# Shaping a minibinder against an M15 metallopeptidase

The target is an M15 family metallopeptidase from Hyphomicrobiales, or possibly one domain of it. The site spans helices, strands and loops, and mixes aromatic and aliphatic side chains with charged ones. Every structure and binding change here is a computational prediction, not an experimental observation.

Target sequence: MTDLSTAMRAMIDQKFVASQRYKDQQHRANIEGAHADILEFGKRLVTRMRKQGVPLFILNCVRGEAAQEEYYRTGMSRAKYGQSAHNFGMAVDIIHGRKAYDLDRKSWDLLGHIGKEISVQAGIPITWGGDFISLWDPAHWELKEWRKMSQGLKPFP

Starting binder, 66 residues: MSKKFKEDLKELVEIYYGKLGPEIPDEVFDEIIEKALKSGPETQEEFYKRAKKEVEKFRKKDEEEE

A model of the two together, with the target as the first chain:
């Protein structure tokens, strides 16, 4: 309990939550055509944490061919185009608007816990990147069955 | 470099840079991004950490020129 309270306090930034930069961050990611469930999940997580004074935002959502190929070529994604949930609008990357990735492990674990609670409450099955075995990716959230759901769909251009 | 990819990387640099002062020109942001990418990051988080290092190098150089 004390660790969870400390993890939350480490992420609070009330002044930044009120800032114009944080307001701009709320509209940054390309969400055009994204799956309604991942958008609802992302909105709930961001909103819940913002009400606690934690300025989360969606860094990435929809990622098309040109972007995905550059992520793959540079090594910043292990997925080729068509092999990422982002290519079907079924994933979001969510980070802190002031700290970016500079959260301690307890803070990331708290966000993972809260996101899983939201998944149950909203009835939206989710996989959290902090549970990935081969590459720890705690900002990443995707629809649990995105591979099955994307069968027969064309990835975003 | 695609526009979307570059914009994603710039956002990460701007988060850190904004903490330190917004006076660095866009061409310096481009240099920081390019140097951070050349170092071979394997995740966006690694890119962010390497970009922070490049920002600190720029700040040190800028202080010496003032």

The binder engages mainly through its first and third helices. On helix 1, F5 lies against the target's E70, Y71, T74 and M76, D8 and E11 form salt bridges with the target's R28, and I15 meets the target's F57, R98 and A100. On helix 3, Q44 reaches the target's N60, Y71 and D93, while E45, Y48 and K52 line up along the target's A100–D102 loop.

Each step mutates the binder and is compared with the baseline, the best design up to that point.

## The start of helix 3 and the flanks of helix 1

Is the Q44D variant worth pursuing for binding? No, it is predicted to bind far worse, and the baseline stays. The binder's Q44 hydrogen-bonds to the target's N60, Y71 and D93, whereas the variant cannot be placed on the target with confidence. Aspartate is shorter, lacks the amide's hydrogen-bond donor and would bring a negative charge toward the target's D93, any of which could explain the loss.

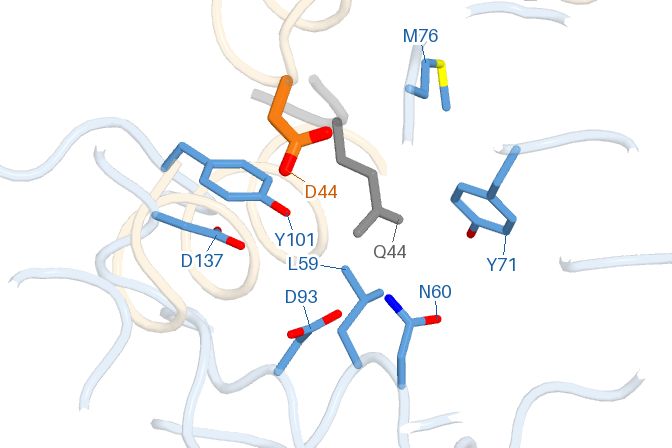
Q44D, laid onto the earlier design's pose near the target's N60, Y71 and D93, with the old side chain gray, the new one orange and target residues blue. Dashes in these pictures mark polar contacts in a single prediction; the discussion ignores those that don't recur across predictions.

Suppose we claim that K4Q+K19E and the baseline bind about equally: true or false? False; the variant is predicted to bind better and becomes the baseline. In helix 1, K4 only rests against the target's A67, while Q4 keeps that contact and hydrogen-bonds to the backbone of the target's V62 and G64. In the loop after the helix, E19 turns a like-charge encounter with the target's R98 into a salt bridge. Both changes make chemical sense, but we cannot divide the credit.

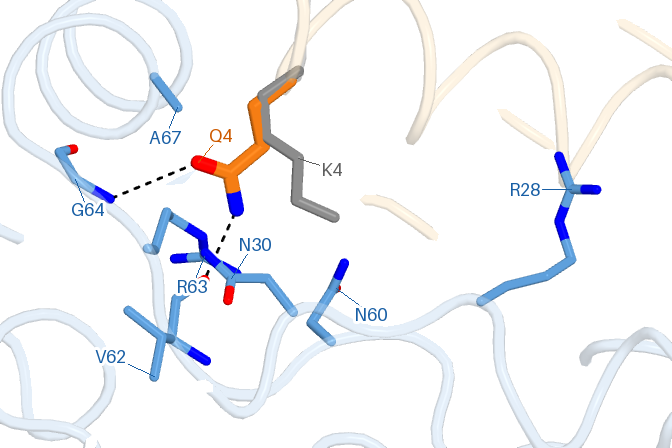
K4Q beside the target's V62, G64 and A67.

What does T43N do to the strength of the complex? It strengthens it in the model, so N43 is carried forward. In the loop before helix 3, T43 sits against the target's L135, whereas N43 only grazes the target's G75, M76 and L135. These contacts do not explain the gain. Asparagine often caps the start of a helix well, but so does threonine.

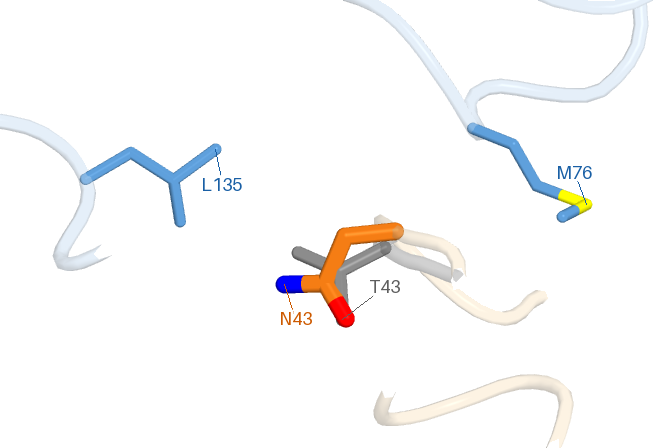
T43N near the target's M76 and L135.

## Hydrophobic contacts and neighboring loops

Is I15H+F47S worth pursuing? No, its predicted binding is far worse, and it is set aside. In the baseline, I15 of helix 1 nestles among the target's F57, R98 and A100, and F47 of helix 3 contacts the target's M76. The variant has no reliable placement. Both mutations make a hydrophobic side chain more polar, plausibly weakening the interface or the binder's fold, though either might be responsible.

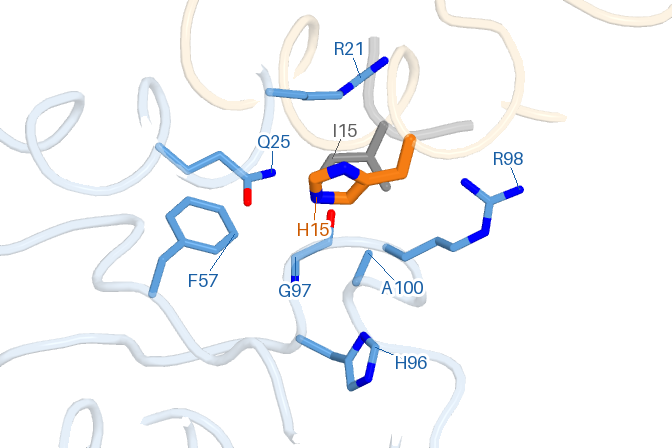
I15H among the target's F57, R98 and A100.

Is it true that E11L+E19S+F47H binds about as well as the baseline? It is false; the variant is computed to bind far worse and is dropped. The binder's E11 forms salt bridges with the target's R21 and R28 and lies over the target's F57 and L59. Leucine might suit the latter pair, but cannot pair with arginines. The binder also gives up an acid beside the target's R98 and a phenylalanine beside the target's M76. With no trustworthy model of the complex, we cannot say which loss matters most.

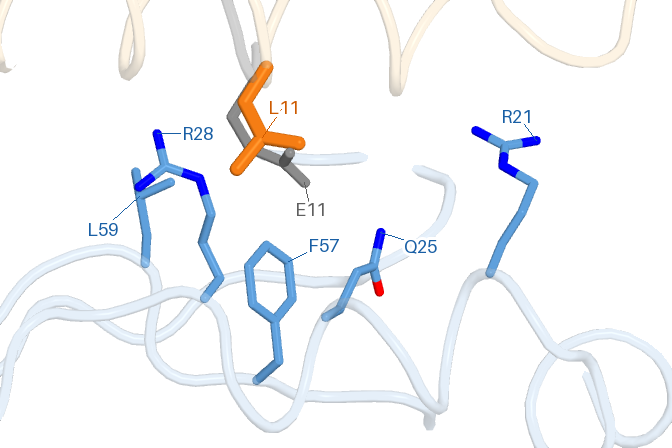
E11L with the target's R21, R28, F57 and L59.

How does M1N+N43F affect the strength of the complex? It is predicted to weaken it greatly, so the baseline holds. Both loop residues make only light contact beforehand, M1 with the target's E70 and N43 with the target's G75, M76 and L135. Afterward, the model finds no convincing arrangement. A bulky ring might crowd the start of helix 3 or remove its cap, but the accompanying M1N leaves that untested.

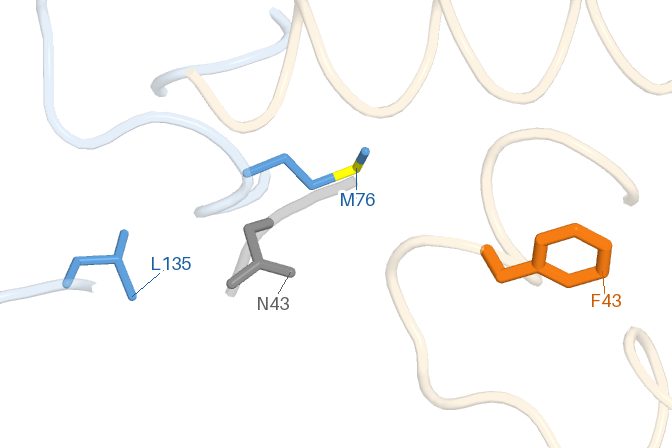
N43F, laid onto the earlier design's pose near the target's M76 and L135.

Does P22V merit pursuing? Not for binding, which is predicted to be about the same, so P22 stays. Neither proline nor valine in this binder loop makes lasting contact with the target. Elsewhere, the hydrogen bond from the binder's Y48 to the target's D102 disappears at no evident cost, suggesting that this bond alone is not decisive.

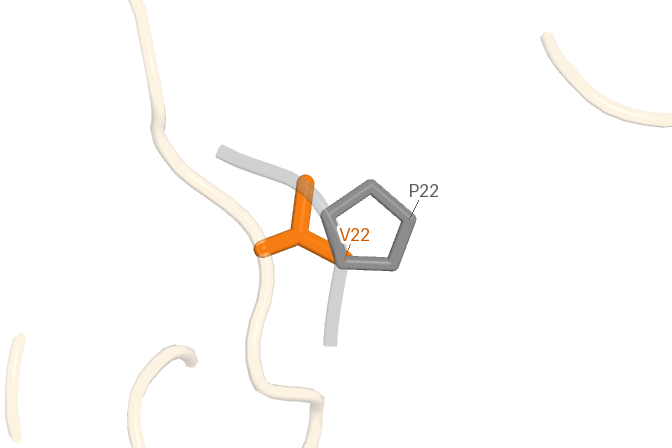
P22V, with no target residue close enough to be drawn.

## Helix 3 along the target's Y101 loop

True or false: E45K+Y48F and the baseline bind about equally? False; the variant is expected to bind far worse and is not kept. The binder's E45 lies against the target's Y101, but K45 has no consistent contact. Y48 covers the target's A100, Y101 and D102, whereas F48, lacking the hydroxyl that bonds to D102, only brushes Y101. Helix 1 contacts also change, with Q4 losing its bond to the target's G64, so the disturbance seems to spread across the interface.

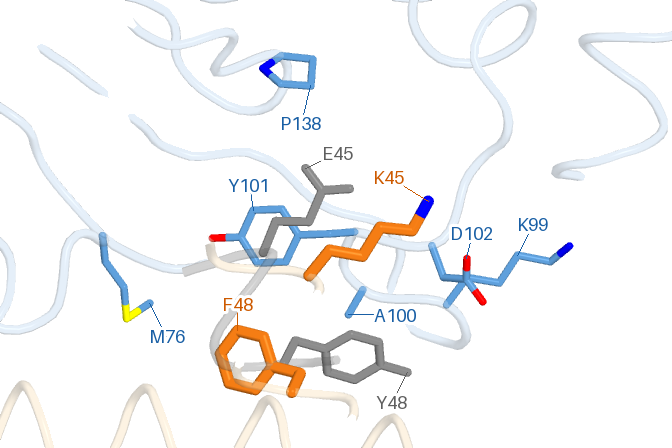
Y48F and E45K along the target's A100, Y101 and D102.

What does E45V alone do to the complex? It weakens it sharply in the prediction, and E45 stays. The glutamate rests against the target's Y101, while the valine variant yields no dependable bound structure. Valine is short, uncharged and less suited to a helix, so reach, charge or helix stability could be involved.

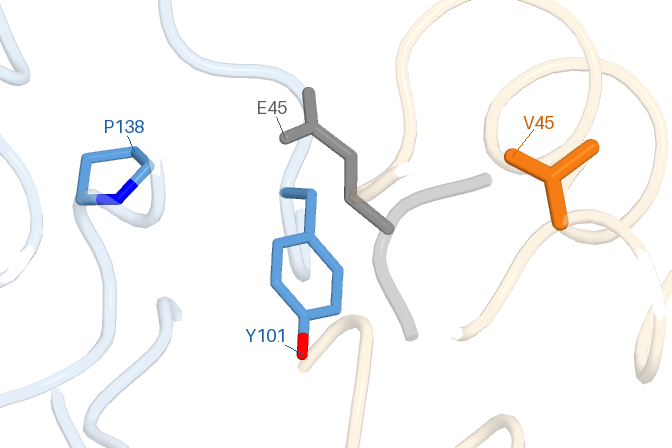
E45V, laid onto the earlier design's pose near the target's Y101 and P138.

Is E45K by itself worth pursuing? No, it is modelled as binding far worse, and the baseline is unchanged. K45 still contacts the target's Y101, and the binder's Q44 gains a hydrogen bond to that tyrosine, but the bonds from the binder's Q4 and Y48 to the target's G64 and D102 are lost. So this mutation can do heavy damage without Y48F. Since lysine is long and suits helices, loss of the negative charge is the simplest reason shared with valine. That remains an inference, as E45 shows no salt bridge to the target.

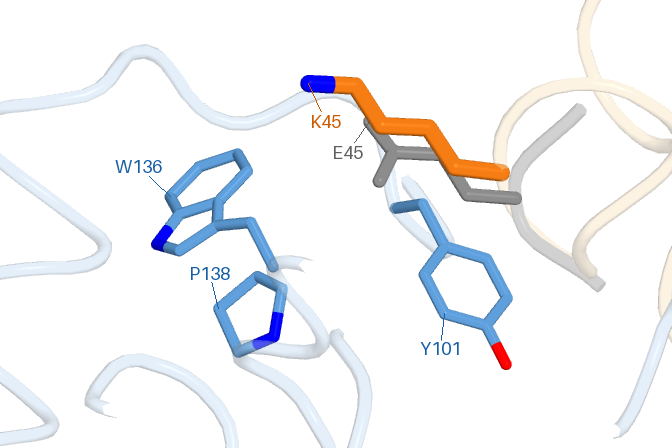
E45K beside the target's Y101, W136 and P138.

## The front of helix 1 and its partners on helix 3

Would you accept the claim that Q4Y+E45Y binds about as well as the baseline? The prediction says otherwise: it binds worse, and is discarded. The binder's Y4 loses glutamine's hydrogen bonds to the target's V62 and G64 backbone and scarcely reaches the target's A67. Y45 extends its contacts from the target's Y101 to W136 and P138 as well, and the binder's E19 switches from the target's R98 to R21. The added aromatic contact apparently fails to repay what the two mutations remove.

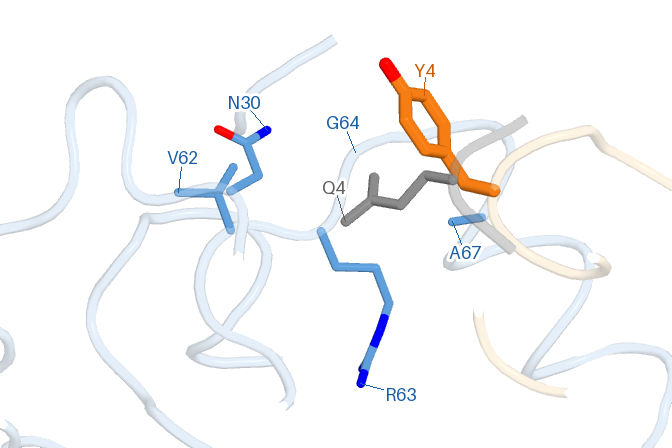
Q4Y near the target's V62, G64 and A67.

What happens to the strength of the complex with Q4E+F47E? It falls steeply in the model, so neither mutation is kept. The binder's E4 has glutamine's shape but cannot donate hydrogen bonds, and the bonds to the target's V62 and G64 vanish. E47 gives up phenylalanine's contact with the target's M76, and the binder's Q44 loses its bonds to the target's N60 and Y71. Each replacement of F47 has now accompanied a large predicted loss, though always alongside other mutations.

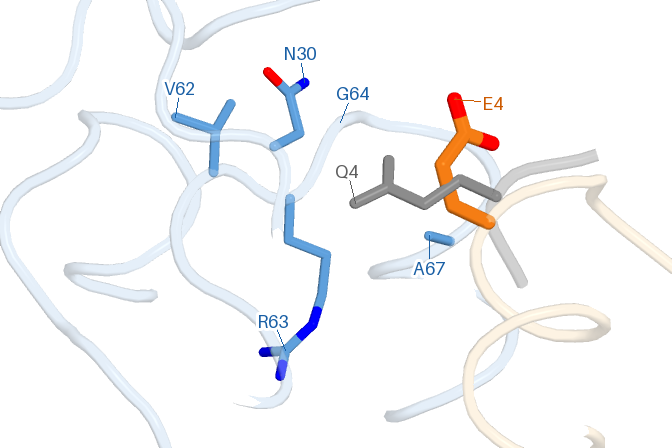
Q4E near the target's V62, G64 and A67.

## Around the target's A67, Y71, M76 and Y101

Is E42K+Q44M+E66Q worth pursuing? Yes, it is predicted to bind better, and all three mutations enter the baseline. The binder's M44 gives up glutamine's hydrogen bonds to the target's N60, Y71 and D93, yet stays in contact with the target's Y71, M76 and Y101. Loop residue 42 skims the target's G75 and M76 both before and after, and the binder's last residue stays clear of the target. The gain comes despite lost hydrogen bonds from the binder's S2 and Q4 to the target's E70 and G64.

A long, neutral side chain plausibly suits the tyrosines and methionine around position 44, which would also fit the result with aspartate. But the other two mutations make the binder less negative, so M44 cannot take sole credit.

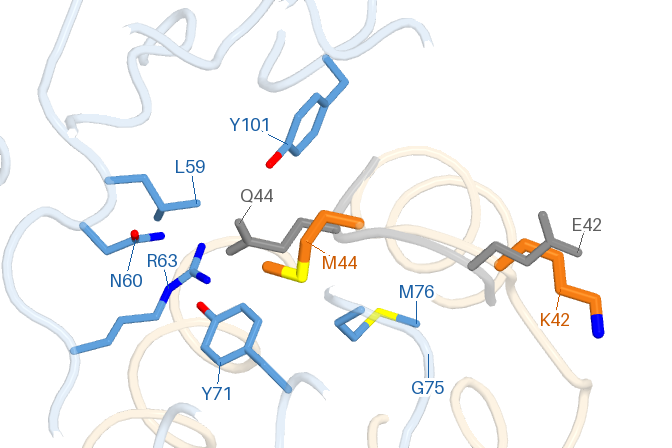
Q44M and E42K near the target's Y71, G75, M76 and Y101.

Is it true that S2D and the baseline bind about equally? True, as predicted, and S2 is retained. Near the binder's N-terminus, serine touches the target's A66, while aspartate also reaches the target's A67 and E70. The extra contact brings no clear benefit, perhaps because it puts one acid next to another.

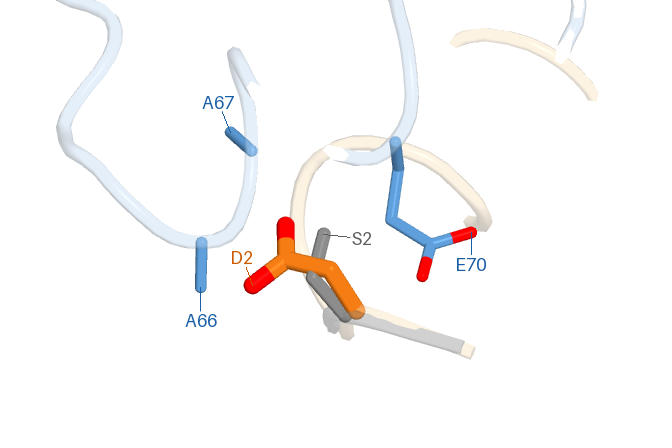
S2D beside the target's A66, A67 and E70.

What does F5I+K42L do to the complex? It weakens it in the prediction, and the baseline stands. The binder's F5 spans the target's E70, Y71, T74 and M76, while the smaller I5 reaches only E70 and Y71. L42, like lysine, makes only glancing contact with the target's G75 and M76. Losing the ring's coverage is the more visible explanation, although this pair does not isolate it.

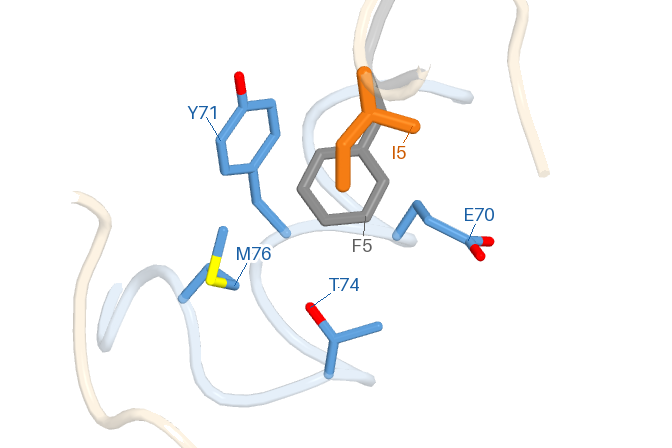
F5I against the target's E70, Y71, T74 and M76.

Is E45V worth pursuing now that the baseline carries M44? No, it is predicted to bind worse, and E45 remains. This time V45 contacts the target's W108, W136 and P138 as well as Y101, but the binder's F5 loses the target's M76 and M44 loses the target's Y71. The penalty is milder than before, so context seems to matter, yet wider hydrophobic contact again fails to replace the glutamate.

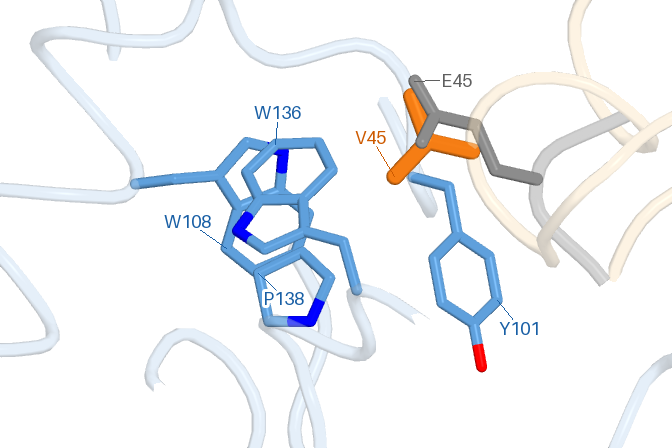
E45V near the target's Y101, W108, W136 and P138.

## What this target wants from a binder

The best design carries K4Q+K19E+E42K+T43N+Q44M+E66Q. It is predicted to bind far better than the starting binder, with a confidently modelled interface.

Final sequence: MSKQFKEDLKELVEIYYGELGPEIPDEVFDEIIEKALKSGPKNMEEFYKRAKKEVEKFRKKDEEEQ

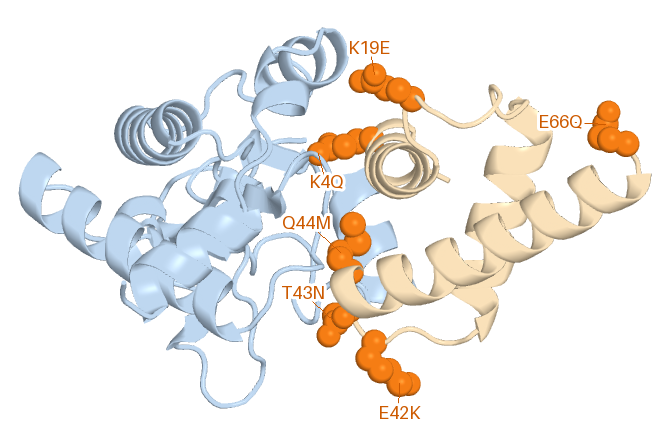
The whole final complex, with the target pale blue, the binder pale orange and side chains that differ from the start as orange spheres.

On helix 1, the predictions favor a hydrogen-bond donor such as Q4 for the target's V62 backbone, a broad ring at position 5 over the target's Y71 and M76, and a hydrophobic residue at 15 by the target's F57 and A100. The binder's acidic D8, E11 and E14 pair with the target's R28 and R21 in the final model, though none is tested alone. E19 is retained, but its salt bridge to the target's R98 does not persist.

Around helix 3, they favor asparagine at 43, a long neutral side chain at 44 among the target's Y71, M76 and Y101, and glutamate at 45. The binder's Y48 and K52 complete the interface at the target's A100 and D102. Keeping F47 looks prudent, although it makes no steady target contact in the final model.

The predictions argue most directly against aspartate at 44 and lysine or valine at 45. Combined mutations also caution against making positions 15 or 47 polar, shrinking F5, removing the acid at 11, placing a ring at 43, or putting tyrosine or glutamate at 4. Throughout, touching more of the target is a poor guide to predicted binding unless the side chain's chemistry suits its neighbors.